# Side-chain swaps in a minibinder against a DUF6883 domain

The target is a bacterial DUF6883 domain-containing protein.

Target sequence: MKLPAAERAVIESAKIRDYLLSTSHPVGRFKAPFFASLGYTSANWHRLEADLRDLAISGDTEPGHDSPYGQKYEIRGTLKSPSGKLAEVVTIWIILFGGDVPQFVTAFPGETT

Starting binder: DILKRRVVKSLVKKAEKLLKARGGKSEELKSILKVMREYLEKGSDDLDVDEIRETVYRFEEQQ

The two are predicted to dock like this:
Amino acid sequence: MKLPAAERAVIESAKIRDYLLSTSHPVGRFKAPFFASLGYTSANWHRLEADLRDLAISGDTEPGHDSPYGQKYEIRGTLKSPSGKLAEVVTIWIILFGGDVPQFVTAFPGETT
Amino acid sequence: DILKRRVVKSLVKKAEKLLKARGGKSEELKSILKVMREYLEKGSDDLDVDEIRETVYRFEEQQ
Repeated sequence: MKLPAAERAVIESAKIRDYLLSTSHPVGRFKAPFFASLGYTSANWHRLEADLRDLAISGDTEPGHDSPYGQKYEIRGTLKSPSGKLAEVVTIWIILFGGDVPQFVTAFPGETT
Repeated sequence: DILKRRVVKSLVKKAEKLLKARGGKSEELKSILKVMREYLEKGSDDLDVDEIRETVYRFEEQQ
């Protein structure tokens, strides 16, 4: 099953620049070393956005955890990173109730063991 | 937002239990708790409840 309307998915630039890649965000900073180790930086933040969009379009979804705000979807996949490293990632998307396009929620390092 | 506050209060309880189970030794759970408590006290505009819920779920799955 593919993410509904994946080609129109919304990824807020702040979610990339000020959360996933931020070393000072109170929640996101615990994810930033993972992405930095793959070669994602504030200078090439568009590359991470593009890679997450590609994953959303090509990946198979699982239903996400329940949310009072919408339908969540979980997509597991492989990033081919700027450093040349391959890394597993889990991405979370939501289609808000009343809305029709997915919005990026967050990403985690995927299972390595 | 009444729904958002109720969800955050529930997440605080879960995160507190998770932190206790780890002997108080998780900087990530401490940071998440701080953000949620500040929201409940001051009404922060920047709290993304769903991203915090996903992080809490990840900790629950690790038990």

Nothing was tested at the bench: all structures and binding effects are model predictions.

## p.Asp50Glu and p.Thr55Ser

In binder helix 3, Asp50 hydrogen-bonds to target Ser67 and salt-bridges Lys72, while Thr55 only grazes the target. The mutant is predicted to bind more tightly and becomes the working design. Glu50 keeps both links, adds a backbone hydrogen bond with Lys72 and reaches Tyr69. Its extra length may suit the site, though Ser55 could contribute.

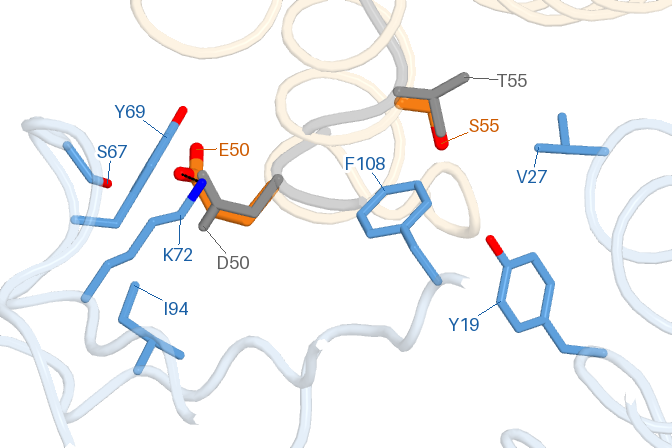
p.Asp50Glu and p.Thr55Ser near target Ser67, Tyr69, Lys72 and Phe108, with old side chains gray, new ones orange and target residues blue. The close-ups each come from a single predicted structure, whose polar contacts are dashed; some don't hold up in repeat predictions, and the text doesn't count them.

## p.Glu27Asp and p.Glu54Ser

Glu27, in binder helix 2, rests on target Phe30. Glu54, in helix 3, bonds with target His65 and Lys72 and lies against Ile92, Thr106 and Phe108. Predicted binding is essentially unchanged, so neither swap is kept. Asp27 still meets Phe30, and Ser54 hydrogen-bonds to Lys72, suggesting that this salt bridge is dispensable.

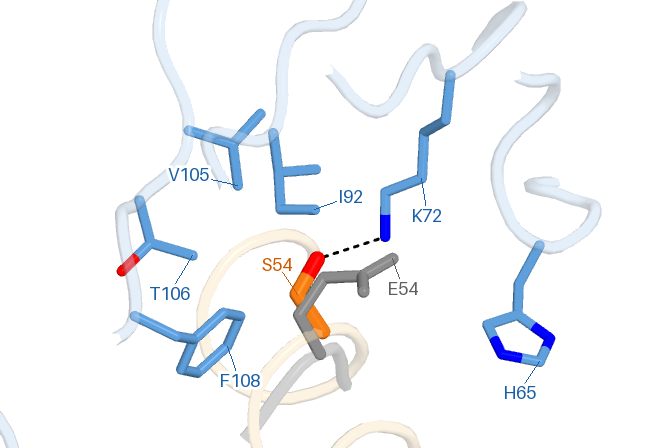
p.Glu54Ser beside target His65, Lys72, Ile92 and Phe108.

## p.Lys4Phe and p.Glu54Arg

Binder Lys4, in helix 1, has a backbone hydrogen bond with target Tyr69, and Glu54 pairs with target Lys72. The mutant is predicted to bind far more weakly and is dropped. The model cannot place it reliably. Arg54 might repel Lys72, but Phe4 could also be responsible.

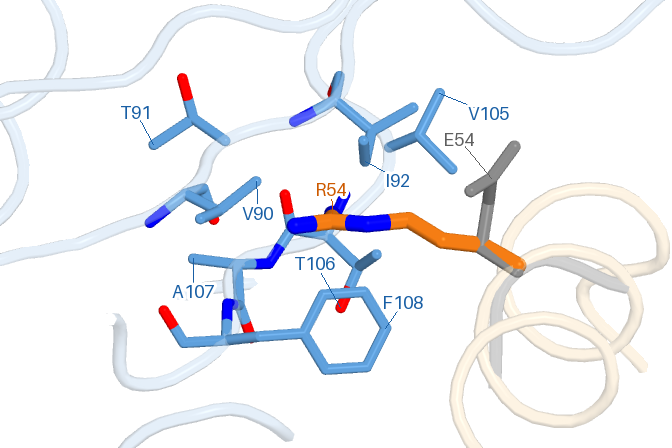
p.Glu54Arg, overlaid on the earlier design's pose, near target Ile92, Thr106 and Phe108.

## p.Glu27Asp, p.Glu28Asp and p.Glu51Ile

Binder Glu27 and Glu28 contact target Phe30, and Glu51 in helix 3 hydrogen-bonds to target Tyr19. Weaker binding is predicted, and the working design stands. Both aspartates retain Phe30. Ile51 touches Tyr19 and Val105, but its side chain cannot hydrogen-bond. That loss may matter, as may the backbone bonds lost at binder Lys4 and Glu50.

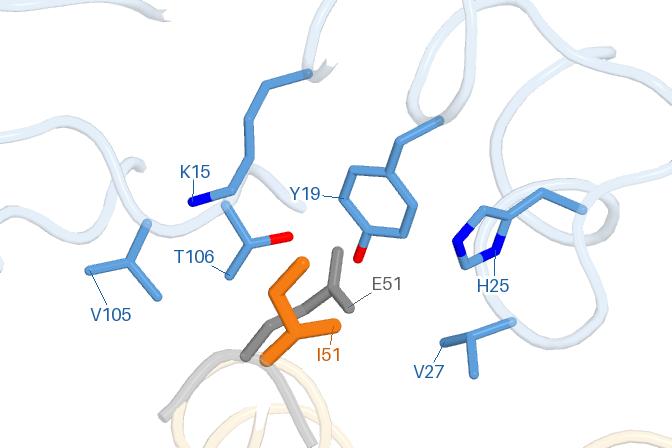
p.Glu51Ile among target Lys15, Tyr19 and Val105.

## p.Glu27Asp, p.Ser31Ala and p.Arg58Tyr

Binder Glu27 and Ser31 sit against target Phe30. Arg58, in helix 3, contacts target Phe108 and hydrogen-bonds to the Pro109 backbone. The model predicts tighter binding, and all three swaps are carried forward. Asp27 and Ala31 stay on Phe30, and Tyr58 on Phe108. Alanine and tyrosine plausibly suit these aromatic surfaces, although neither swap is isolated.

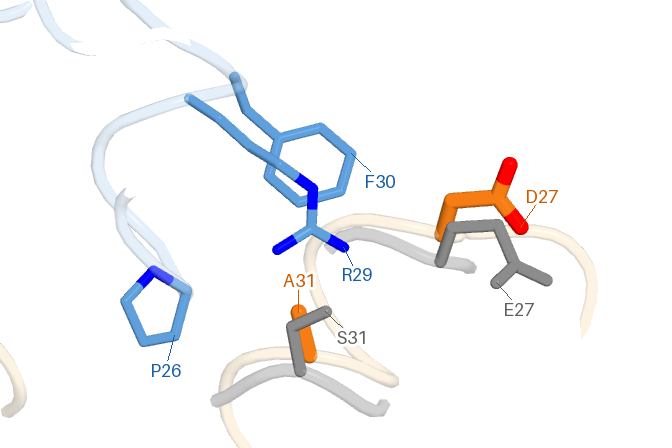
p.Ser31Ala and p.Glu27Asp beside target Pro26, Arg29 and Phe30.

## p.Glu50Arg, p.Ser55Gly and p.Gln62Met

In binder helix 3, Glu50 engages target Ser67, Tyr69 and Lys72, Ser55 brushes Phe108, and Gln62 has no stable partner. This mutant is predicted to bind much more weakly and is discarded. No dependable pose emerges. Arg50 would replace attraction to Lys72 with repulsion, and glycine may destabilize the helix.

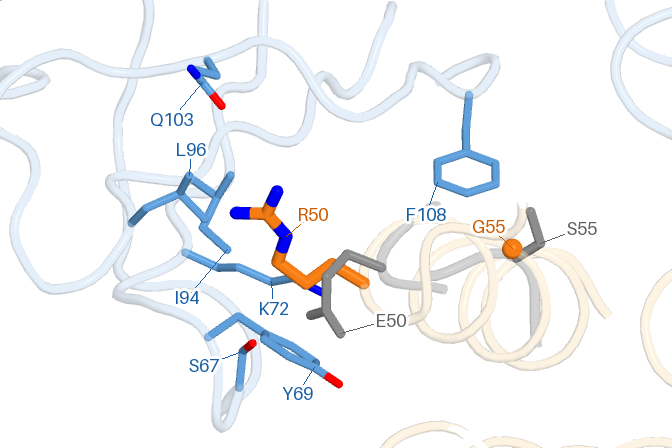
p.Glu50Arg and p.Ser55Gly, overlaid on the earlier design's pose, near target Ser67, Tyr69, Lys72 and Phe108.

## p.Leu3Ala, p.Glu28Trp and p.Tyr58Met

Each binder helix is altered: Leu3 lies on target Pro68 and Tyr69, Glu28 on Phe30, and Tyr58 on Phe108. Predicted binding weakens sharply, and the swaps are rejected. The binder's placement becomes uncertain. Lost packing at positions 3 and 58, or crowding by tryptophan, could be the cause.

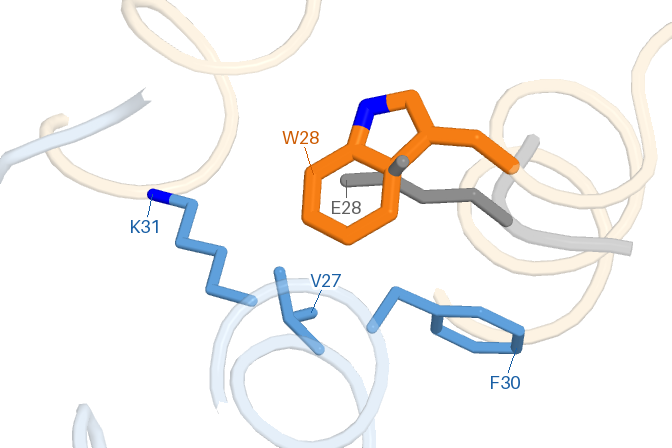
p.Glu28Trp near target Val27, Phe30 and Lys31.

## p.Arg53Lys, p.Glu54Ser and p.Tyr57Asp

Along binder helix 3, Arg53 sits near the like-charged target Lys72, Glu54 bonds with Lys72 and His65, and Tyr57 leans on His65. The mutant is predicted to bind more tightly and takes over as the working design. Lys53, still near Lys72, hydrogen-bonds to the target's Asp66 backbone. Ser54 bonds with Lys72, Asp57 meets His65, and binder Glu50 now reaches Ile94. Ser54 brought no gain alongside Asp27, so Lys53, Asp57 or the combination probably matters.

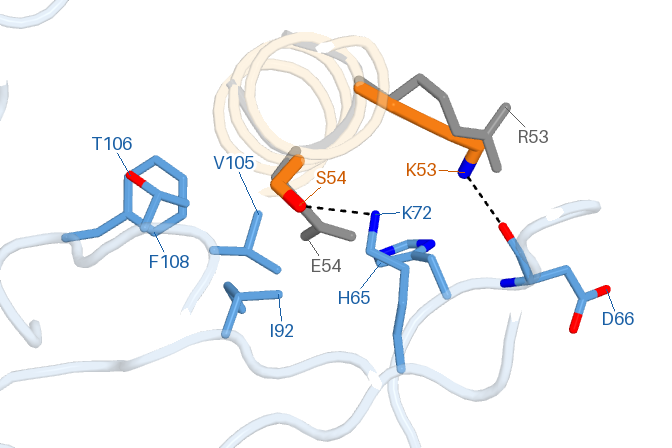
p.Glu54Ser and p.Arg53Lys near target His65, Asp66, Lys72 and Ile92.

## p.Asp27Ser and p.Ile32Ala

In binder helix 2, Asp27 contacts target Phe30 and Ile32 contacts target Val27. Far weaker binding is predicted, so the working design stays. Ser27 retains Phe30, but Ala32 hardly reaches Val27. Lost hydrophobic bulk is a likely cause, though removing the charge at 27 may contribute.

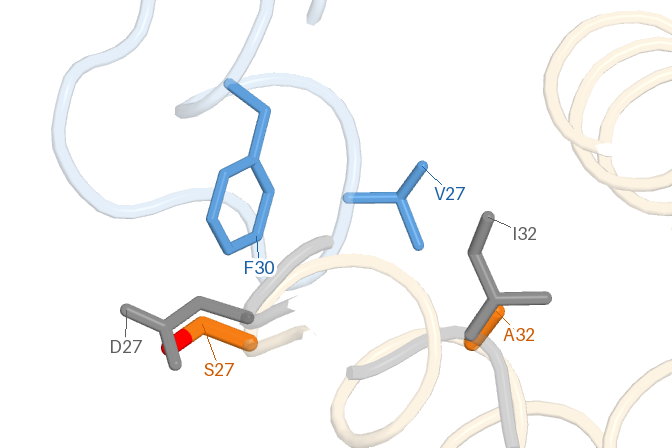
p.Asp27Ser and p.Ile32Ala beside target Val27 and Phe30.

## p.Val49Ile, p.Ser54Glu and p.Ser55His

In binder helix 3, Val49 touches target Tyr69, Ser54 hydrogen-bonds to Lys72, and Ser55 skims Tyr19 and Phe108. The mutant is predicted to bind more weakly and is set aside. Yet Ile49 keeps Tyr69, Glu54 regains its salt bridge, and His55 hydrogen-bonds to target Tyr19 and Lys31. The larger side chains may shift the binder, whose Glu50 loses Tyr69, and Glu54 also approaches the like-charged target Glu74.

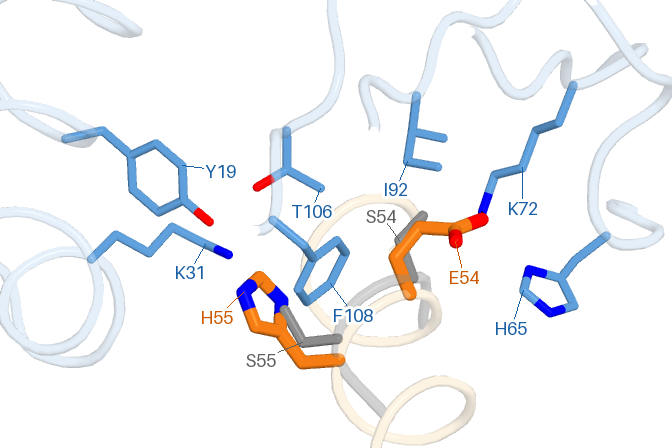
p.Ser54Glu and p.Ser55His among target Tyr19, Lys31, His65, Lys72 and Phe108.

## p.Val35Leu and p.Lys53Tyr

Val35, in binder helix 2, rests against target Pro26 and Val27, while Lys53 hydrogen-bonds to the target's Asp66 backbone. Binding is predicted to weaken, and neither swap is retained. Leu35 keeps both partners, whereas Tyr53 only grazes Pro68 and Lys72. The missing Asp66 bond is a plausible cost.

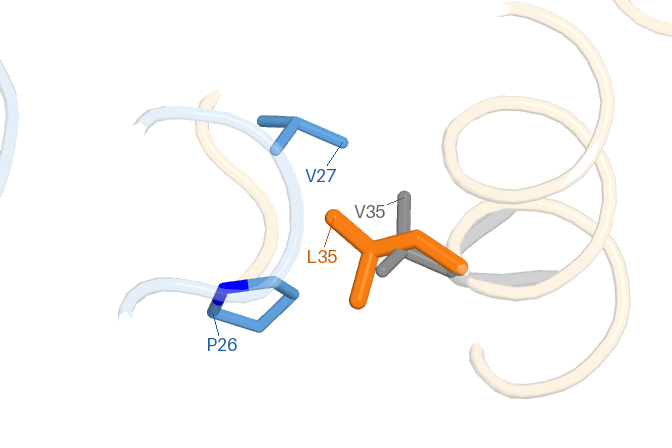
p.Val35Leu beside target Pro26 and Val27.

## p.Val49Ile and p.Glu61Asp

At opposite ends of binder helix 3, Val49 contacts target Tyr69, and Glu61 hydrogen-bonds to target His65 near the like-charged Glu74. With tighter binding predicted, this mutant becomes the working design. Both new residues keep the same partners, while binder Val35 loses Pro26 and Val27, and Ser54 loses Phe108. The contacts do not explain the gain.

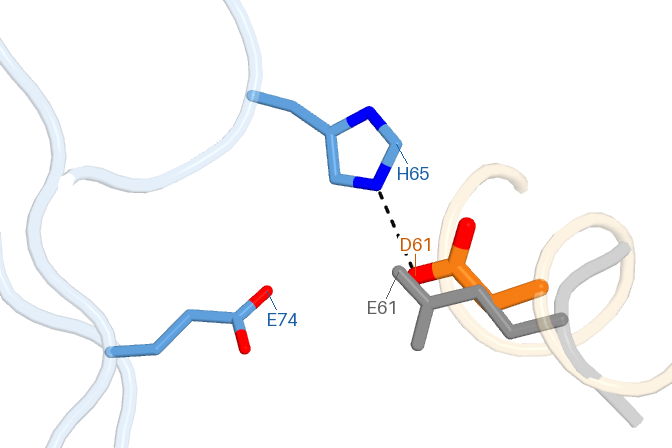
p.Glu61Asp beside target His65 and Glu74.

## p.Ser10Lys and p.Ser44Asp

Neither binder Ser10, in helix 1, nor Ser44, in a loop, has a lasting target contact. The mutant is predicted to bind about as tightly and is not adopted. Both new charges remain off the interface, probably explaining the lack of effect.

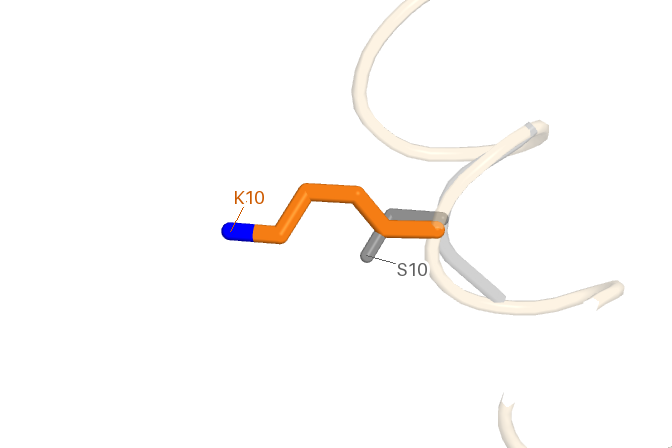
p.Ser10Lys, with no target residue close enough to draw.

## p.Arg6Met and p.Glu38Asp

Binder Arg6 in helix 1 and Glu38 in helix 2 lack steady target partners. Predicted binding holds level, and the working design is unchanged. Met6 and Asp38 likewise form no stable contact.

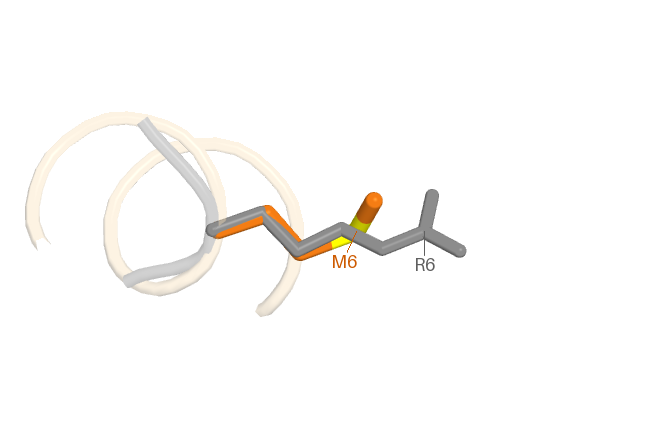
p.Arg6Met, with no target residue nearby.

## p.Met36Leu and p.Glu38Asp

Met36 and Glu38, in binder helix 2, lie outside the interface. The model predicts little change in binding, and the swaps are left behind. Neither replacement engages the target, and a contact gained between binder Leu3 and target Pro68 brings no evident benefit.

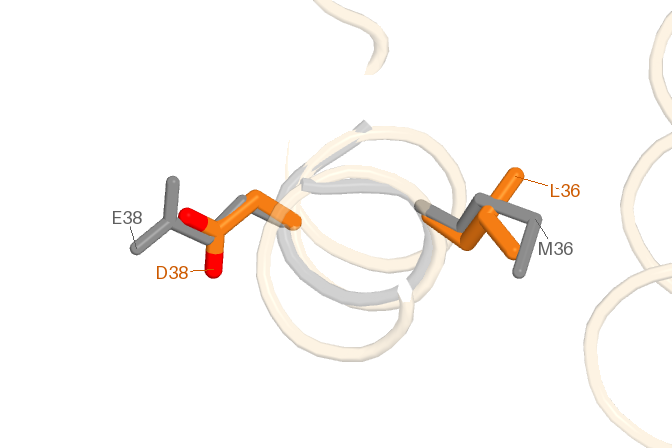
p.Met36Leu and p.Glu38Asp, with no target residue in range.

## p.Val7Ala, p.Asp48Asn and p.Glu51His

Binder Val7 in helix 1 brushes target Pro68, loop residue Asp48 salt-bridges target Lys15, and Glu51 hydrogen-bonds to target Tyr19. The mutant is predicted to bind far more weakly and is dropped. Ala7 and Asn48 lose their partners. His51 lies against Lys15, Tyr19 and Val105 and bonds to the Val105 backbone instead of Tyr19. Removing two acids near Lys15 probably outweighs these additions, though Ala7 may contribute.

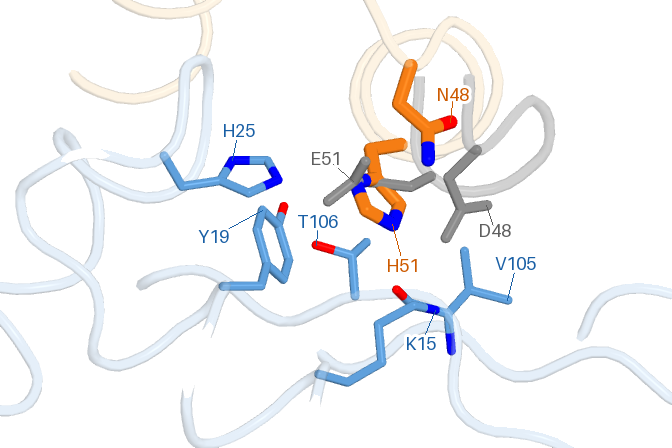
p.Glu51His and p.Asp48Asn near target Lys15, Tyr19 and Val105.

## p.Asp27Ser, p.Glu28Arg and p.Glu50Lys

Binder Asp27 and Glu28 contact target Phe30, while Glu50 bonds with target Ser67 and Lys72 amid Tyr69, Ile94 and Val105. Much weaker binding is predicted, and the mutant is rejected. The model settles on no trustworthy arrangement. Lys50, like Arg50, may repel Lys72, but two other acids disappear with it.

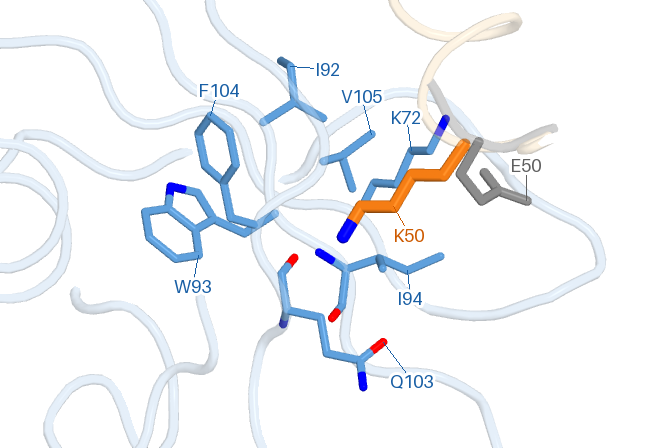
p.Glu50Lys, overlaid on the earlier design's pose, near target Lys72, Ile94 and Val105.

## p.Arg6Met and p.Ser44Asp

Binder Arg6 and Ser44 have no persistent contact with the target. Predicted binding is about the same, so the working design stands. Met6 and Asp44 also stay clear, consistent with their earlier neutral pairings.

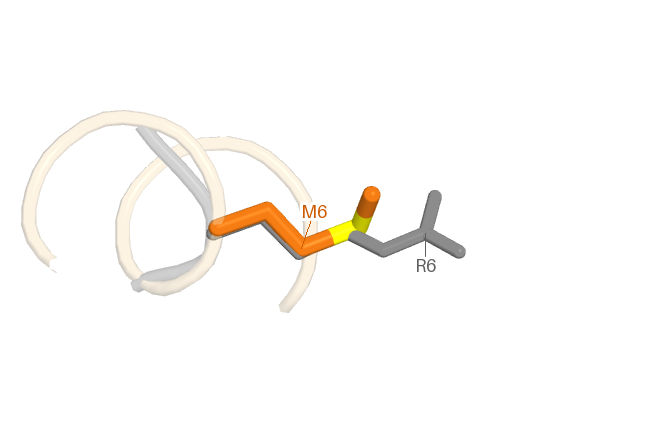
p.Arg6Met, with no target residue near enough to show.

## The resulting design

The best design is the one reached with p.Val49Ile and p.Glu61Asp. It has a confidently modelled interface and is predicted to bind far more tightly than the starting binder.

Final binder: DILKRRVVKSLVKKAEKLLKARGGKSDELKAILKVMREYLEKGSDDLDIEEIKSSVDYFEDQQ

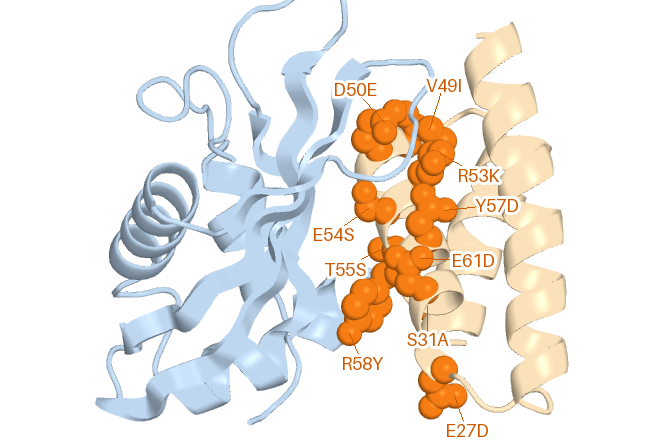
The final complex, with the target pale blue, the binder pale orange and side chains that differ from the start as orange spheres.

## What the predictions favor

Binder helix 3 carries most of the interface. The predictions favor glutamate at 50 for target Ser67 and Lys72, an acid at 48 for Lys15, and glutamate at 51 for Tyr19. They also favor lysine at 53 for the Asp66 backbone, small serines at 54 and 55, and aspartates at 57 and 61 beside His65.

Nonpolar contacts complete the fit: binder Leu3 and Ile49 on target Tyr69, Ile32 on Val27, Tyr58 on Phe108, and Ala31, with acidic residues 27 and 28, on Phe30. Binder positions 6, 10, 36, 38 and 44 tolerate the swaps tried.

The predictions disfavor positive charge at binder positions 50 and 54, loss of the acids at 48 and 51, shrinking Leu3 or Ile32, and bulky rings at 28, 53 or 55. Because every mutant combines swaps, these preferences for individual positions remain inferences.